The target is AlbB, from Actinomycetes: MSSGETTTRPVAEELVLLAAYLLSCGRGLLEEPQAYGPLRCLDAGRRVLTLVEQAGLHDERLSAVRARLDDCMCGPMEYRDLPGFLDEVCGSLITALKDSELISASTGHQE

The starting minibinder is: MSKYDFLVDLNIESDLILFVKYLQLNKGMKYDEAIELIVKYLSNFLSVENIKELIKGKKEFTKEGIKAFRELKKEFFK

Computed backbone of the complex, before any changes:
């Protein structure tokens, strides 16, 4: 397999790094300012959606949520309302999941 | 040193991203103000361009820079 790209780490290895992040976040949040909790969840969600794309799941609405998170977390940001931003991204994610068949399995309940 | 520093250091770019957002949301700094603050504290290790590259994952922190960054964070945490 050619490794012509500089950042082609296997998804499994990226998941181990993300696990390290989440576990260390849990320990660190016991001593960090309260505002860090939501911010760490946003960052982890961003990294999860990036990995979803790297694993080959190409969904326009999921990609839009990931792109929105990238813009807000990694660049100049002007949002003034963290609860509102969380509602926005969670709402977009709900729409993306309902419009796909990602979660339709095993419900057994069609209505 | 914390026994968990190894785990934190594996994800230092996320830690930097988080601190910048914390400064913006909770200390009222603009993005460039937060970057300049970090550069002022870490000037022996980093420039403004280096910080922005670190945020994008295009550059790696040195061990000395990571240690200095952790000390800067402690100054801002209650």
């Amino acid at each position: 397999m050619s490794s012509g790209e500089t950042t082609t780490r296997p998804v499994a290895e990226e998941l181990v790094l993300l696990a390290a992040y989440l576990l260390s976040c849990g320990r660190g949040l016991l001593e960090e300012p309260q505002a860090y909790g939501p911010l760490r969840c946003l960052d982890a969600g961003r990294r999860v959606l990036t990995l979803v794309e790297q694993a080959g799941l190409h969904d326009e609405r999921l990609s839009a949520v990931r792109a929105r998170l990238d813009d807000c977390m990694c660049g100049p940001m002007e949002y003034r309302d963290l609860p509102g931003f969380l509602d926005e991204v969670c709402g977009s994610l709900i729409t993306a999941l309902k419009d796909s068949e990602l979660i339709s399995a095993s419900t057994g309940h069609q209505e | 040193m914390s026994k968990y520093d190894f785990l934190v250091d594996l994800n230092i770019e996320s830690d930097l991203i988080l601190f910048v957002k914390y400064l913006q949301l909770n200390k009222g700094m603009k993005y460039d103000e937060a970057i300049e603050l970090i550069v002022k504290y870490l000037s022996n290790f980093l420039s403004v361009e280096n910080i922005k590259e670190l945020i994008k994952g295009k550059k790696e922190f040195t061990k000395e820079g990571i240690k200095a960054f952790r000390e800067l964070k402690k100054e801002f945490f209650k």

All structures here, and all effects on binding, are computed predictions rather than measurements.

## Ser14Asp and Lys21Arg

Binder Ser14 rests against target Tyr21 and hydrogen-bonds to Asp43 and Arg47. Binder Lys21 lies against target Leu39 and Met73 and bonds to the backbone of Cys72 and Gly75. With both swaps, predicted binding stays about where it was.

Asp14 has no lasting contact, while Arg21 keeps both backbone bonds and adds one to target Pro76. A gain may offset a loss. The starting design remains the current lead.

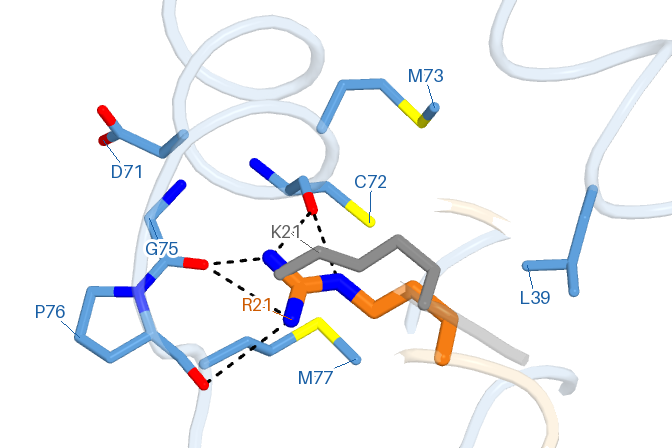
Lys21Arg near target Leu39, Cys72, Gly75 and Pro76, with the old side chain gray, the new one orange and target residues blue. In every panel, a dashed line is a polar contact in that particular model; only those that persist from model to model count as bonds in the text.

## Asn11Leu

Binder Asn11 touches target Tyr21 and hydrogen-bonds to Arg47 and the Leu17 backbone. Relative to the current lead, Asn11Leu hardly alters the modelled association.

Leucine settles against target Ala20 and Ser24, apparently an even trade of hydrogen bonds for packing. The mutant is set aside.

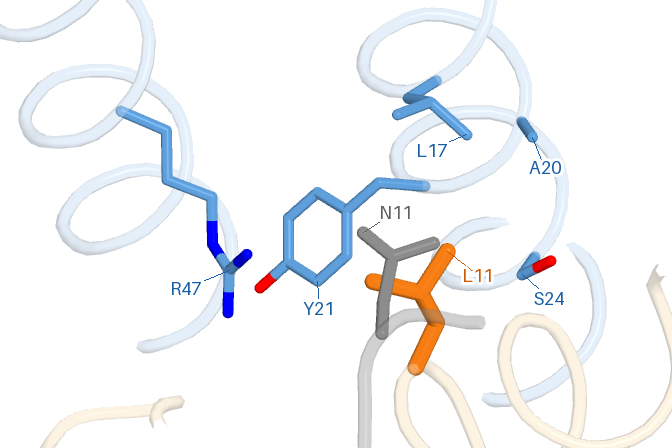
Asn11Leu with target Leu17, Ala20, Tyr21, Ser24 and Arg47.

## Leu18Tyr and Tyr31Phe

Binder Leu18, in the first helix, nestles among target Tyr36, Leu39, Arg40 and Asp43. Binder Tyr31, in the second, meets target Gly75 and Pro76. The computed verdict on this mutant is strongly detrimental.

The binder can no longer be placed reliably, so there are no contacts to interpret. Crowding by Tyr18 is plausible, but the hydroxyl lost from position 31 could also matter. Both swaps are dropped.

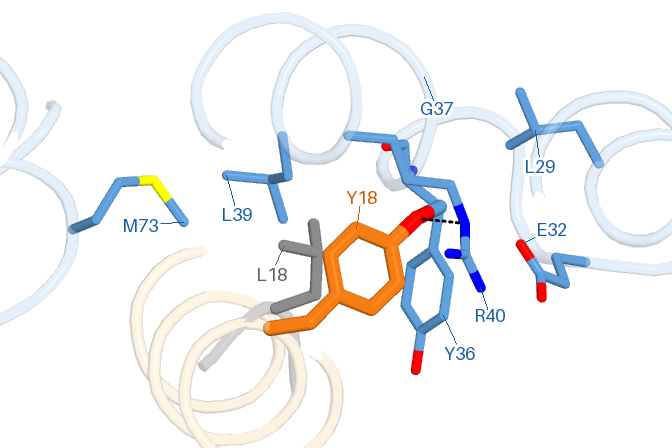
Leu18Tyr with target Tyr36, Leu39, Arg40 and Met73.

## Leu7Tyr and Val8Tyr

Binder Leu7 only grazes target Ala20 and Ser24, and binder Val8 just reaches the same serine. The double tyrosine mutant is predicted to bind about as well as the current lead.

Tyr7 leans on target Ala20, while Tyr8 finds no consistent partner. The rings probably bury little extra surface, and neither is kept.

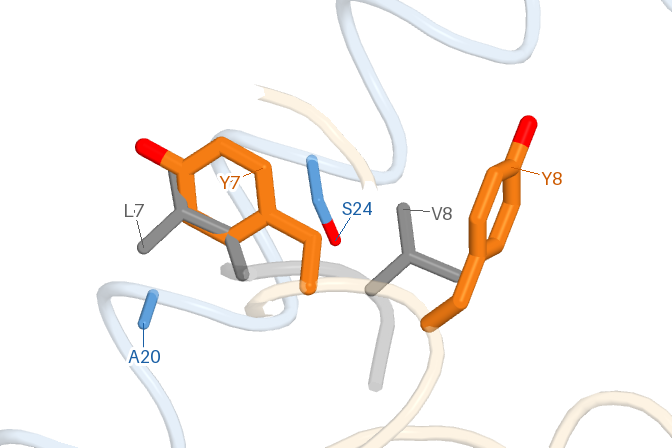
Leu7Tyr and Val8Tyr beside target Ala20 and Ser24.

## Leu18Phe

This swap changes only binder Leu18, in its niche among target Tyr36, Leu39, Arg40 and Asp43. Leu18Phe yields a binder expected to grip far less firmly.

Again no dependable bound arrangement emerges, and the swap is discarded. An aromatic ring here is enough to do the damage, which suggests that the niche cannot accommodate one.

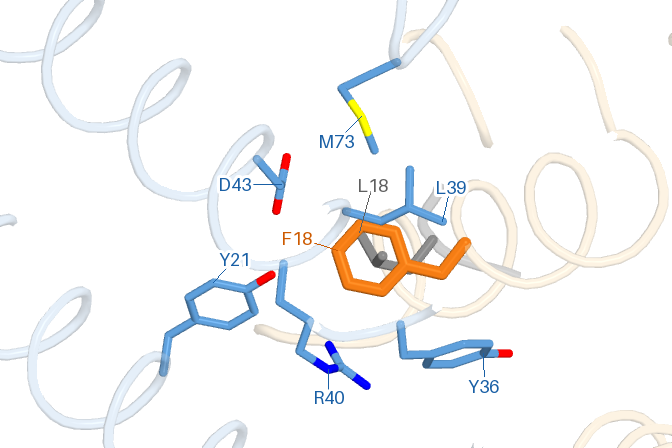
Leu18Phe among target Tyr36, Leu39, Arg40 and Asp43.

## Phe6Arg and Leu18Val

Binder Phe6 has no stable contact with the target, while Leu18 fills the niche just described. The predicted interaction benefits from these swaps.

Val18 reaches the same target residues as leucine, and Arg6 has no regular partner. Valine may fit more comfortably, or arginine may complement the target's nearby acidic surface, but the contacts do not settle it. This mutant becomes the current lead.

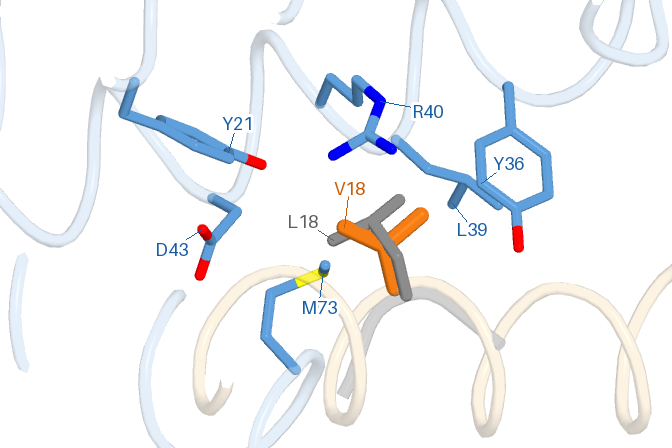
Leu18Val among target Tyr36, Leu39, Arg40 and Asp43.

## Asn11Leu and Glu13Gln

Binder Asn11 still engages target Leu17, Tyr21 and Arg47, whereas binder Glu13 holds nothing on the target. When it comes to this pair, modelled binding gets better.

Leu11 lies against target Tyr21 and Ser24, and Gln13 hydrogen-bonds to target Arg47, which loses its bonds to binder positions 11 and 14. Binder Arg6 gains a salt bridge to target Glu14, and binder Leu7 and Ser14 make new contacts with target Tyr21. Since Asn11Leu alone is neutral in the starting design, glutamine may supply the polar partner that leucine removes. Both swaps carry forward.

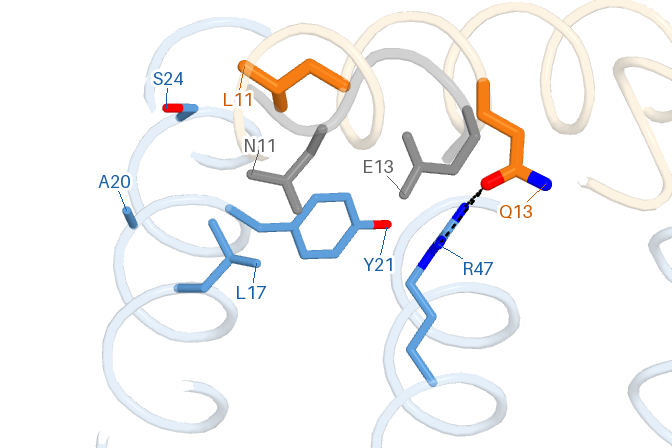
Asn11Leu and Glu13Gln with target Tyr21, Ser24 and Arg47.

## Ile17Val and Lys21Arg

Binder Ile17 covers target Met73 and Cys74, and binder Lys21 now bonds to the backbone of target Cys72, Gly75 and Met77. Relative to the current lead, these swaps weaken the predicted association.

The shorter Val17 loses target Cys74, and Arg21 loses the bond to target Met77. Either loss could be responsible, and neither swap is kept.

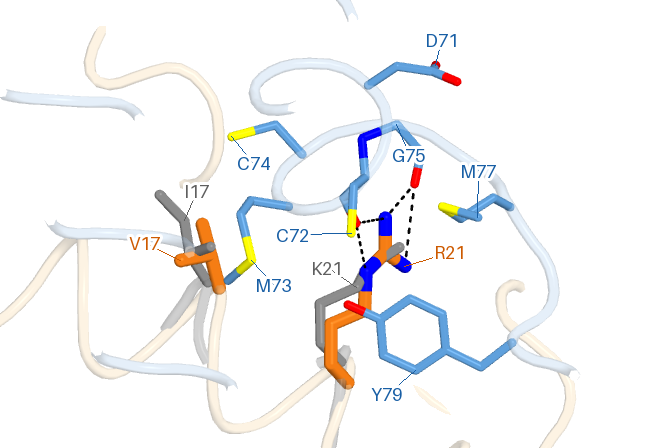
Ile17Val and Lys21Arg with target Cys72, Met73, Cys74, Gly75 and Met77.

## Asn50Asp

Binder Asn50 sits in the third helix, without a persistent target contact. The computed verdict on Asn50Asp is beneficial.

Aspartate makes no such contact either, so the interface does not explain the gain. The swap joins the current lead.

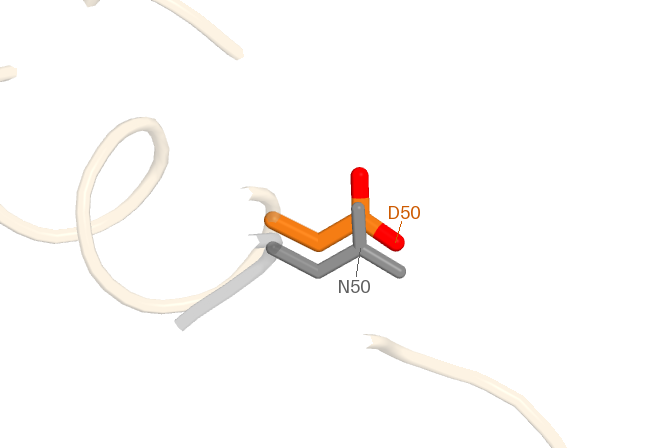
Asn50Asp, with no target residue near enough to draw.

## Leu7Glu

Binder Leu7 now lies across target Leu17, Ala20 and Tyr21. The Leu7Glu mutant is predicted to bind worse.

Glutamate retains only target Ala20, and a new salt bridge from binder Lys73 to target Glu32 does not compensate. A charged group probably suits this largely nonpolar patch poorly, so leucine stays.

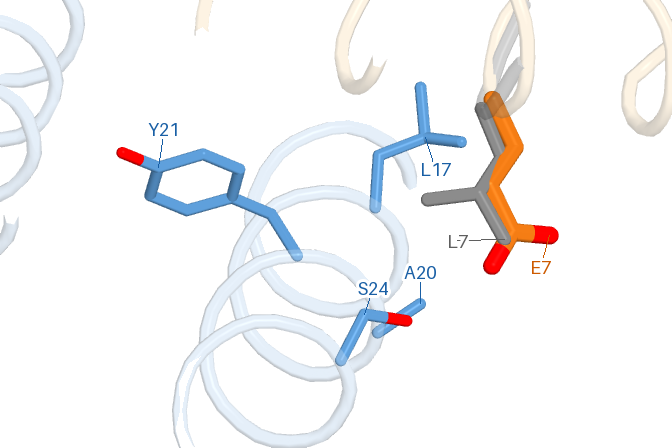
Leu7Glu against target Leu17, Ala20 and Tyr21.

## Lys3Leu and Glu60Lys

Binder Lys3 forms a salt bridge with target Glu13, while binder Glu60 sits in a loop with no regular target partner. Swapping both yields a binder expected to grip more firmly.

The salt bridge disappears, Leu3 merely brushes target Glu13 and Leu17, and Lys60 stays unengaged. These contacts leave the gain unexplained, and both swaps enter the current lead.

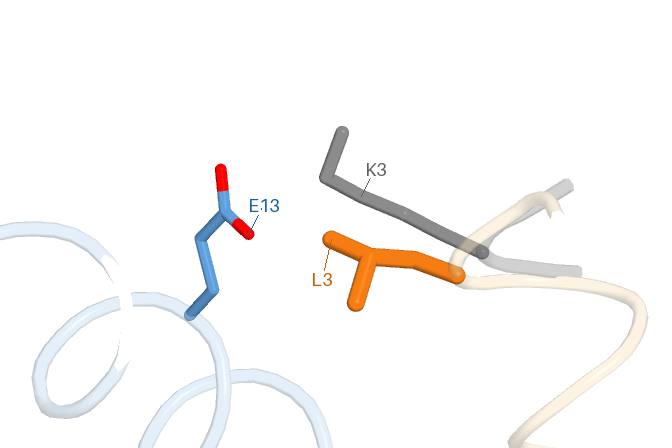
Lys3Leu beside target Glu13.

## Leu7Trp and Val18Trp

Binder Leu7 covers target Leu17, Ala20 and Tyr21, and binder Val18 sits among target Tyr36, Leu39 and Arg40. With tryptophan at both positions, the modelled interaction suffers greatly.

Trp7 keeps only target Ala20, Trp18 loses target Arg40, and binder Tyr22 lifts off target Pro33. Crowding at position 18 would match the earlier aromatic mutants, though Trp7 may contribute. Both are rejected.

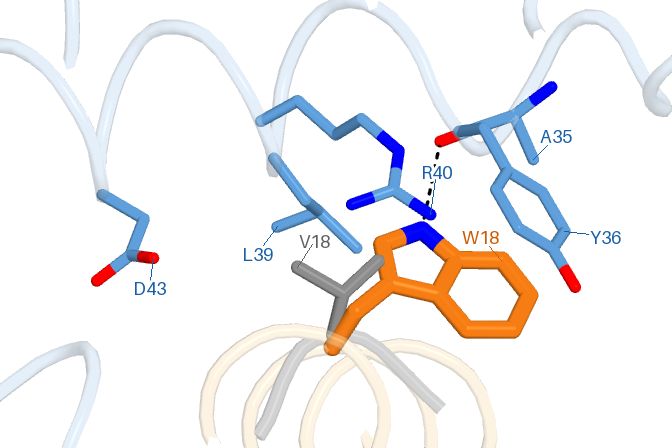
Val18Trp with target Tyr36, Leu39 and Arg40.

## Arg6Glu

Binder Arg6 pairs with target Glu14 and rests on Leu17. With its charge reversed, predicted binding stays roughly where it was.

Glu6 still touches target Leu17 and, though close to the like charge of Glu14, forms a salt bridge with target Arg9. Having both charges within reach may make this site tolerant. The current lead keeps arginine.

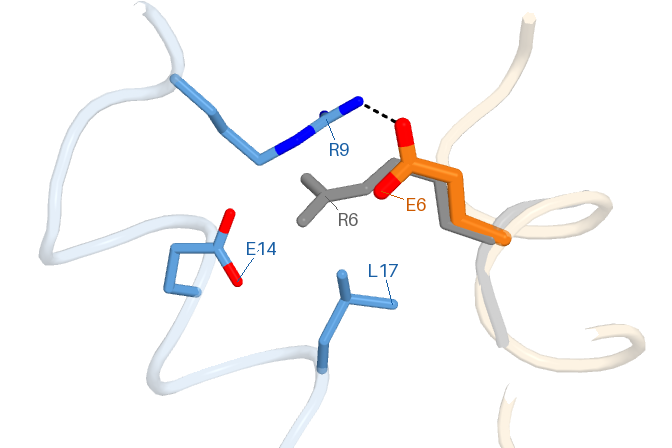
Arg6Glu with target Arg9, Glu14 and Leu17.

## Ile17Phe and Leu25Tyr

Binder Ile17 contacts target Met73 and Cys74, and binder Leu25 meets target Tyr79. Compared with the current lead, these swaps sharply weaken the computed association.

Tyr25 keeps its partner, but Phe17 only skims target Arg46, Arg47 and Met73. Lost packing at position 17 is a plausible cause, although neither swap is tested alone. The mutant is dropped.

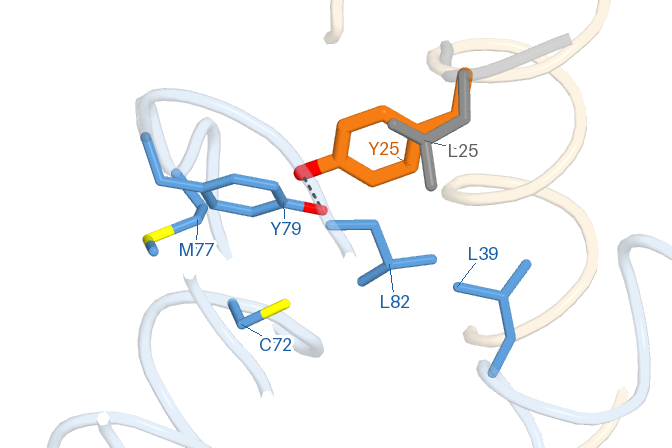
Leu25Tyr near target Leu39, Tyr79 and Leu82.

## Arg6Phe and Asn26Glu

Binder Arg6 engages target Glu14 and Leu17, while binder Asn26 scarcely reaches target Ala35. The predicted verdict on this mutant is detrimental.

Phe6 lies against target Arg9 and Leu17 without a salt bridge, and Glu26 takes over the contact with target Ala35 from binder Tyr22. Either the missing charge pair or the shifted packing could explain the decline. The current lead stands.

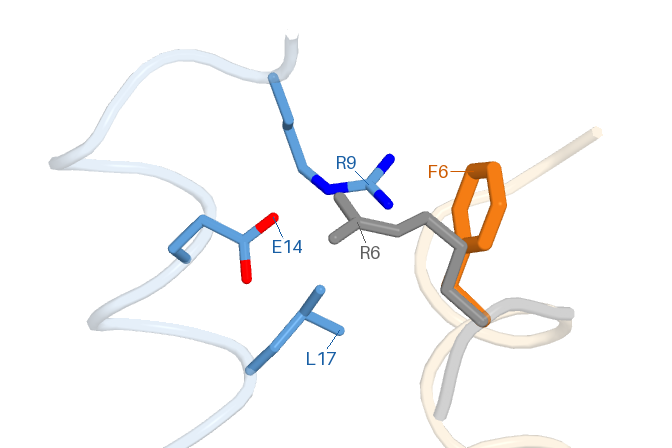
Arg6Phe with target Arg9, Glu14 and Leu17.

## Lys21Arg

Binder Lys21 runs along target Leu39, Met73 and Tyr79 and bonds to the backbone of Cys72, Gly75 and Met77. The single Lys21Arg mutant is modelled to bind worse.

Arginine keeps the packing but bonds to target Met73 in place of Met77. Lysine's compact tip probably fits this loop better, and it stays. The starting design lacks the Met77 bond, which may be why the first mutant, also carrying Ser14Asp, tolerates arginine.

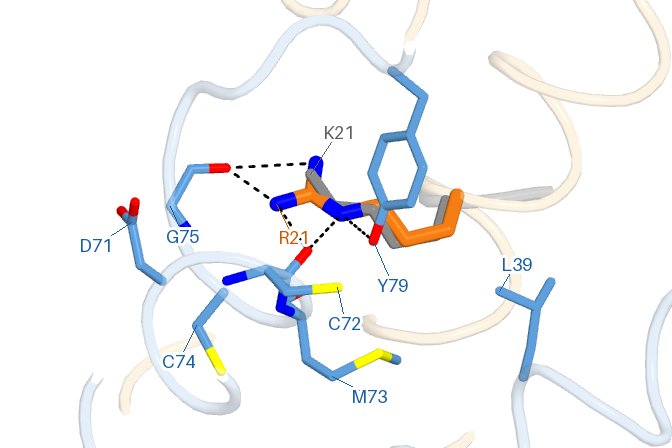
Lys21Arg with target Leu39, Cys72, Met73, Gly75 and Tyr79.

## Leu3Arg and Ser14Tyr

Binder Leu3 lightly touches target Glu13 and Leu17, and binder Ser14 hydrogen-bonds to target Tyr21 and Asp43. These swaps yield a binder predicted to grip far less firmly.

Arg3 pairs with target Glu13, and Tyr14 presses against target Tyr21, Asp43 and Arg47, bonding to the last. However, serine's bonds vanish, and binder Leu7 and Leu10 both lose target Tyr21. The ring may wedge the helix away, though its effect is not isolated. Neither swap is kept.

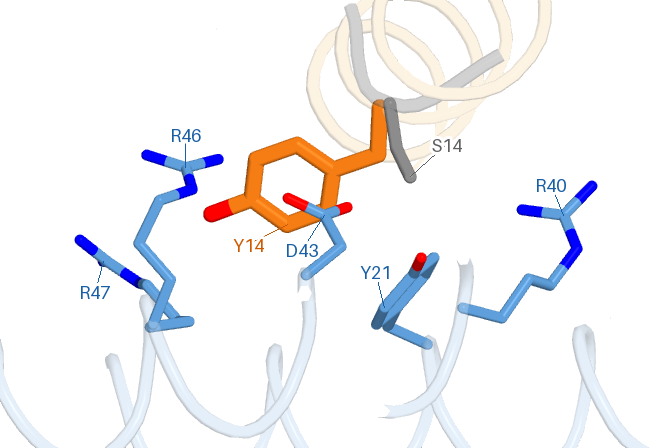
Ser14Tyr with target Tyr21, Asp43 and Arg47.

## Phe77Leu

Binder Phe77, in the fourth helix, rests on target Pro33 and Tyr36. The computed interaction is essentially unaffected by Phe77Leu.

Leucine keeps both partners, and binder Lys73 settles against target Glu32 and Tyr36. Nonpolar contact seems sufficient here without a ring. The current lead retains phenylalanine.

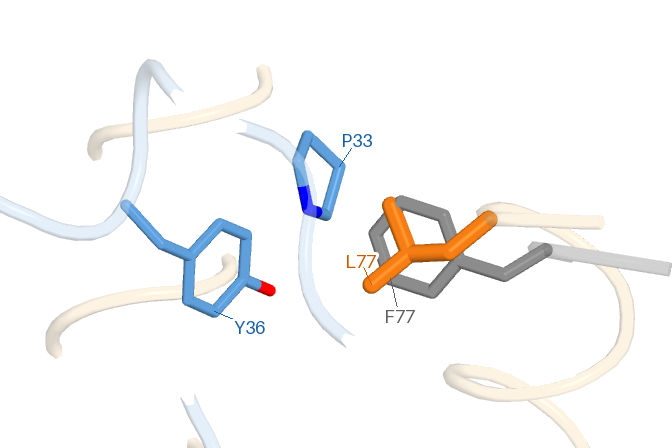
Phe77Leu against target Pro33 and Tyr36.

## Leu3His and Tyr22Ala

Binder Leu3 lies at the fringe of target Glu13 and Leu17, while binder Tyr22 spans target Pro33, Ala35 and Tyr36. With these swaps, predicted binding gets worse.

His3 remains peripheral, and Ala22 reaches only target Tyr36. Losing the ring is the likelier cause, though the pair cannot prove it. A new bond from binder Ser14 to target Arg40 does not rescue the mutant, which is set aside.

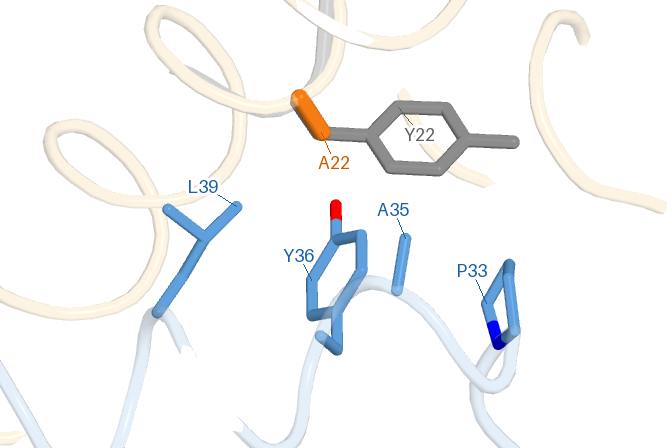
Tyr22Ala with target Pro33, Ala35 and Tyr36.

## What the predictions favor

The best design overall is: MSLYDRLVDLLIQSDLIVFVKYLQLNKGMKYDEAIELIVKYLSNFLSVEDIKELIKGKKKFTKEGIKAFRELKKEFFK

It carries Lys3Leu, Phe6Arg, Asn11Leu, Glu13Gln, Leu18Val, Asn50Asp and Glu60Lys, and is predicted to bind far better than the starting design.

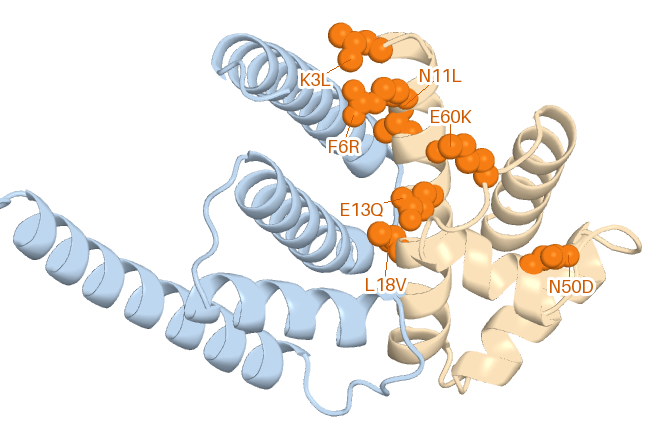
The final complex, with the target pale blue, the binder pale orange and side chains that differ from the start as orange spheres.

The binder's first helix carries most of the interface. The predictions favor leucines at positions 7, 10 and 11 around target Tyr21, alongside polar partners: binder Gln13 for target Arg47, a small Ser14 for target Tyr21 and Asp43, and Asp15 for target Arg40. Binder position 6 accepts either charge.

Further along, they favor isoleucine at 17 against target Met73 and Cys74, a compact aliphatic residue at 18, and lysine at 21 for the target's backbone from Cys72 to Met77. Binder Tyr22 and a nonpolar residue at 77 cover target Pro33 and Tyr36.

The clearest things to avoid are an aromatic ring at binder position 18, glutamate at 7 and arginine at 21. Paired swaps also caution against rings at 14, 17 or 25, and against shrinking 17 or 22.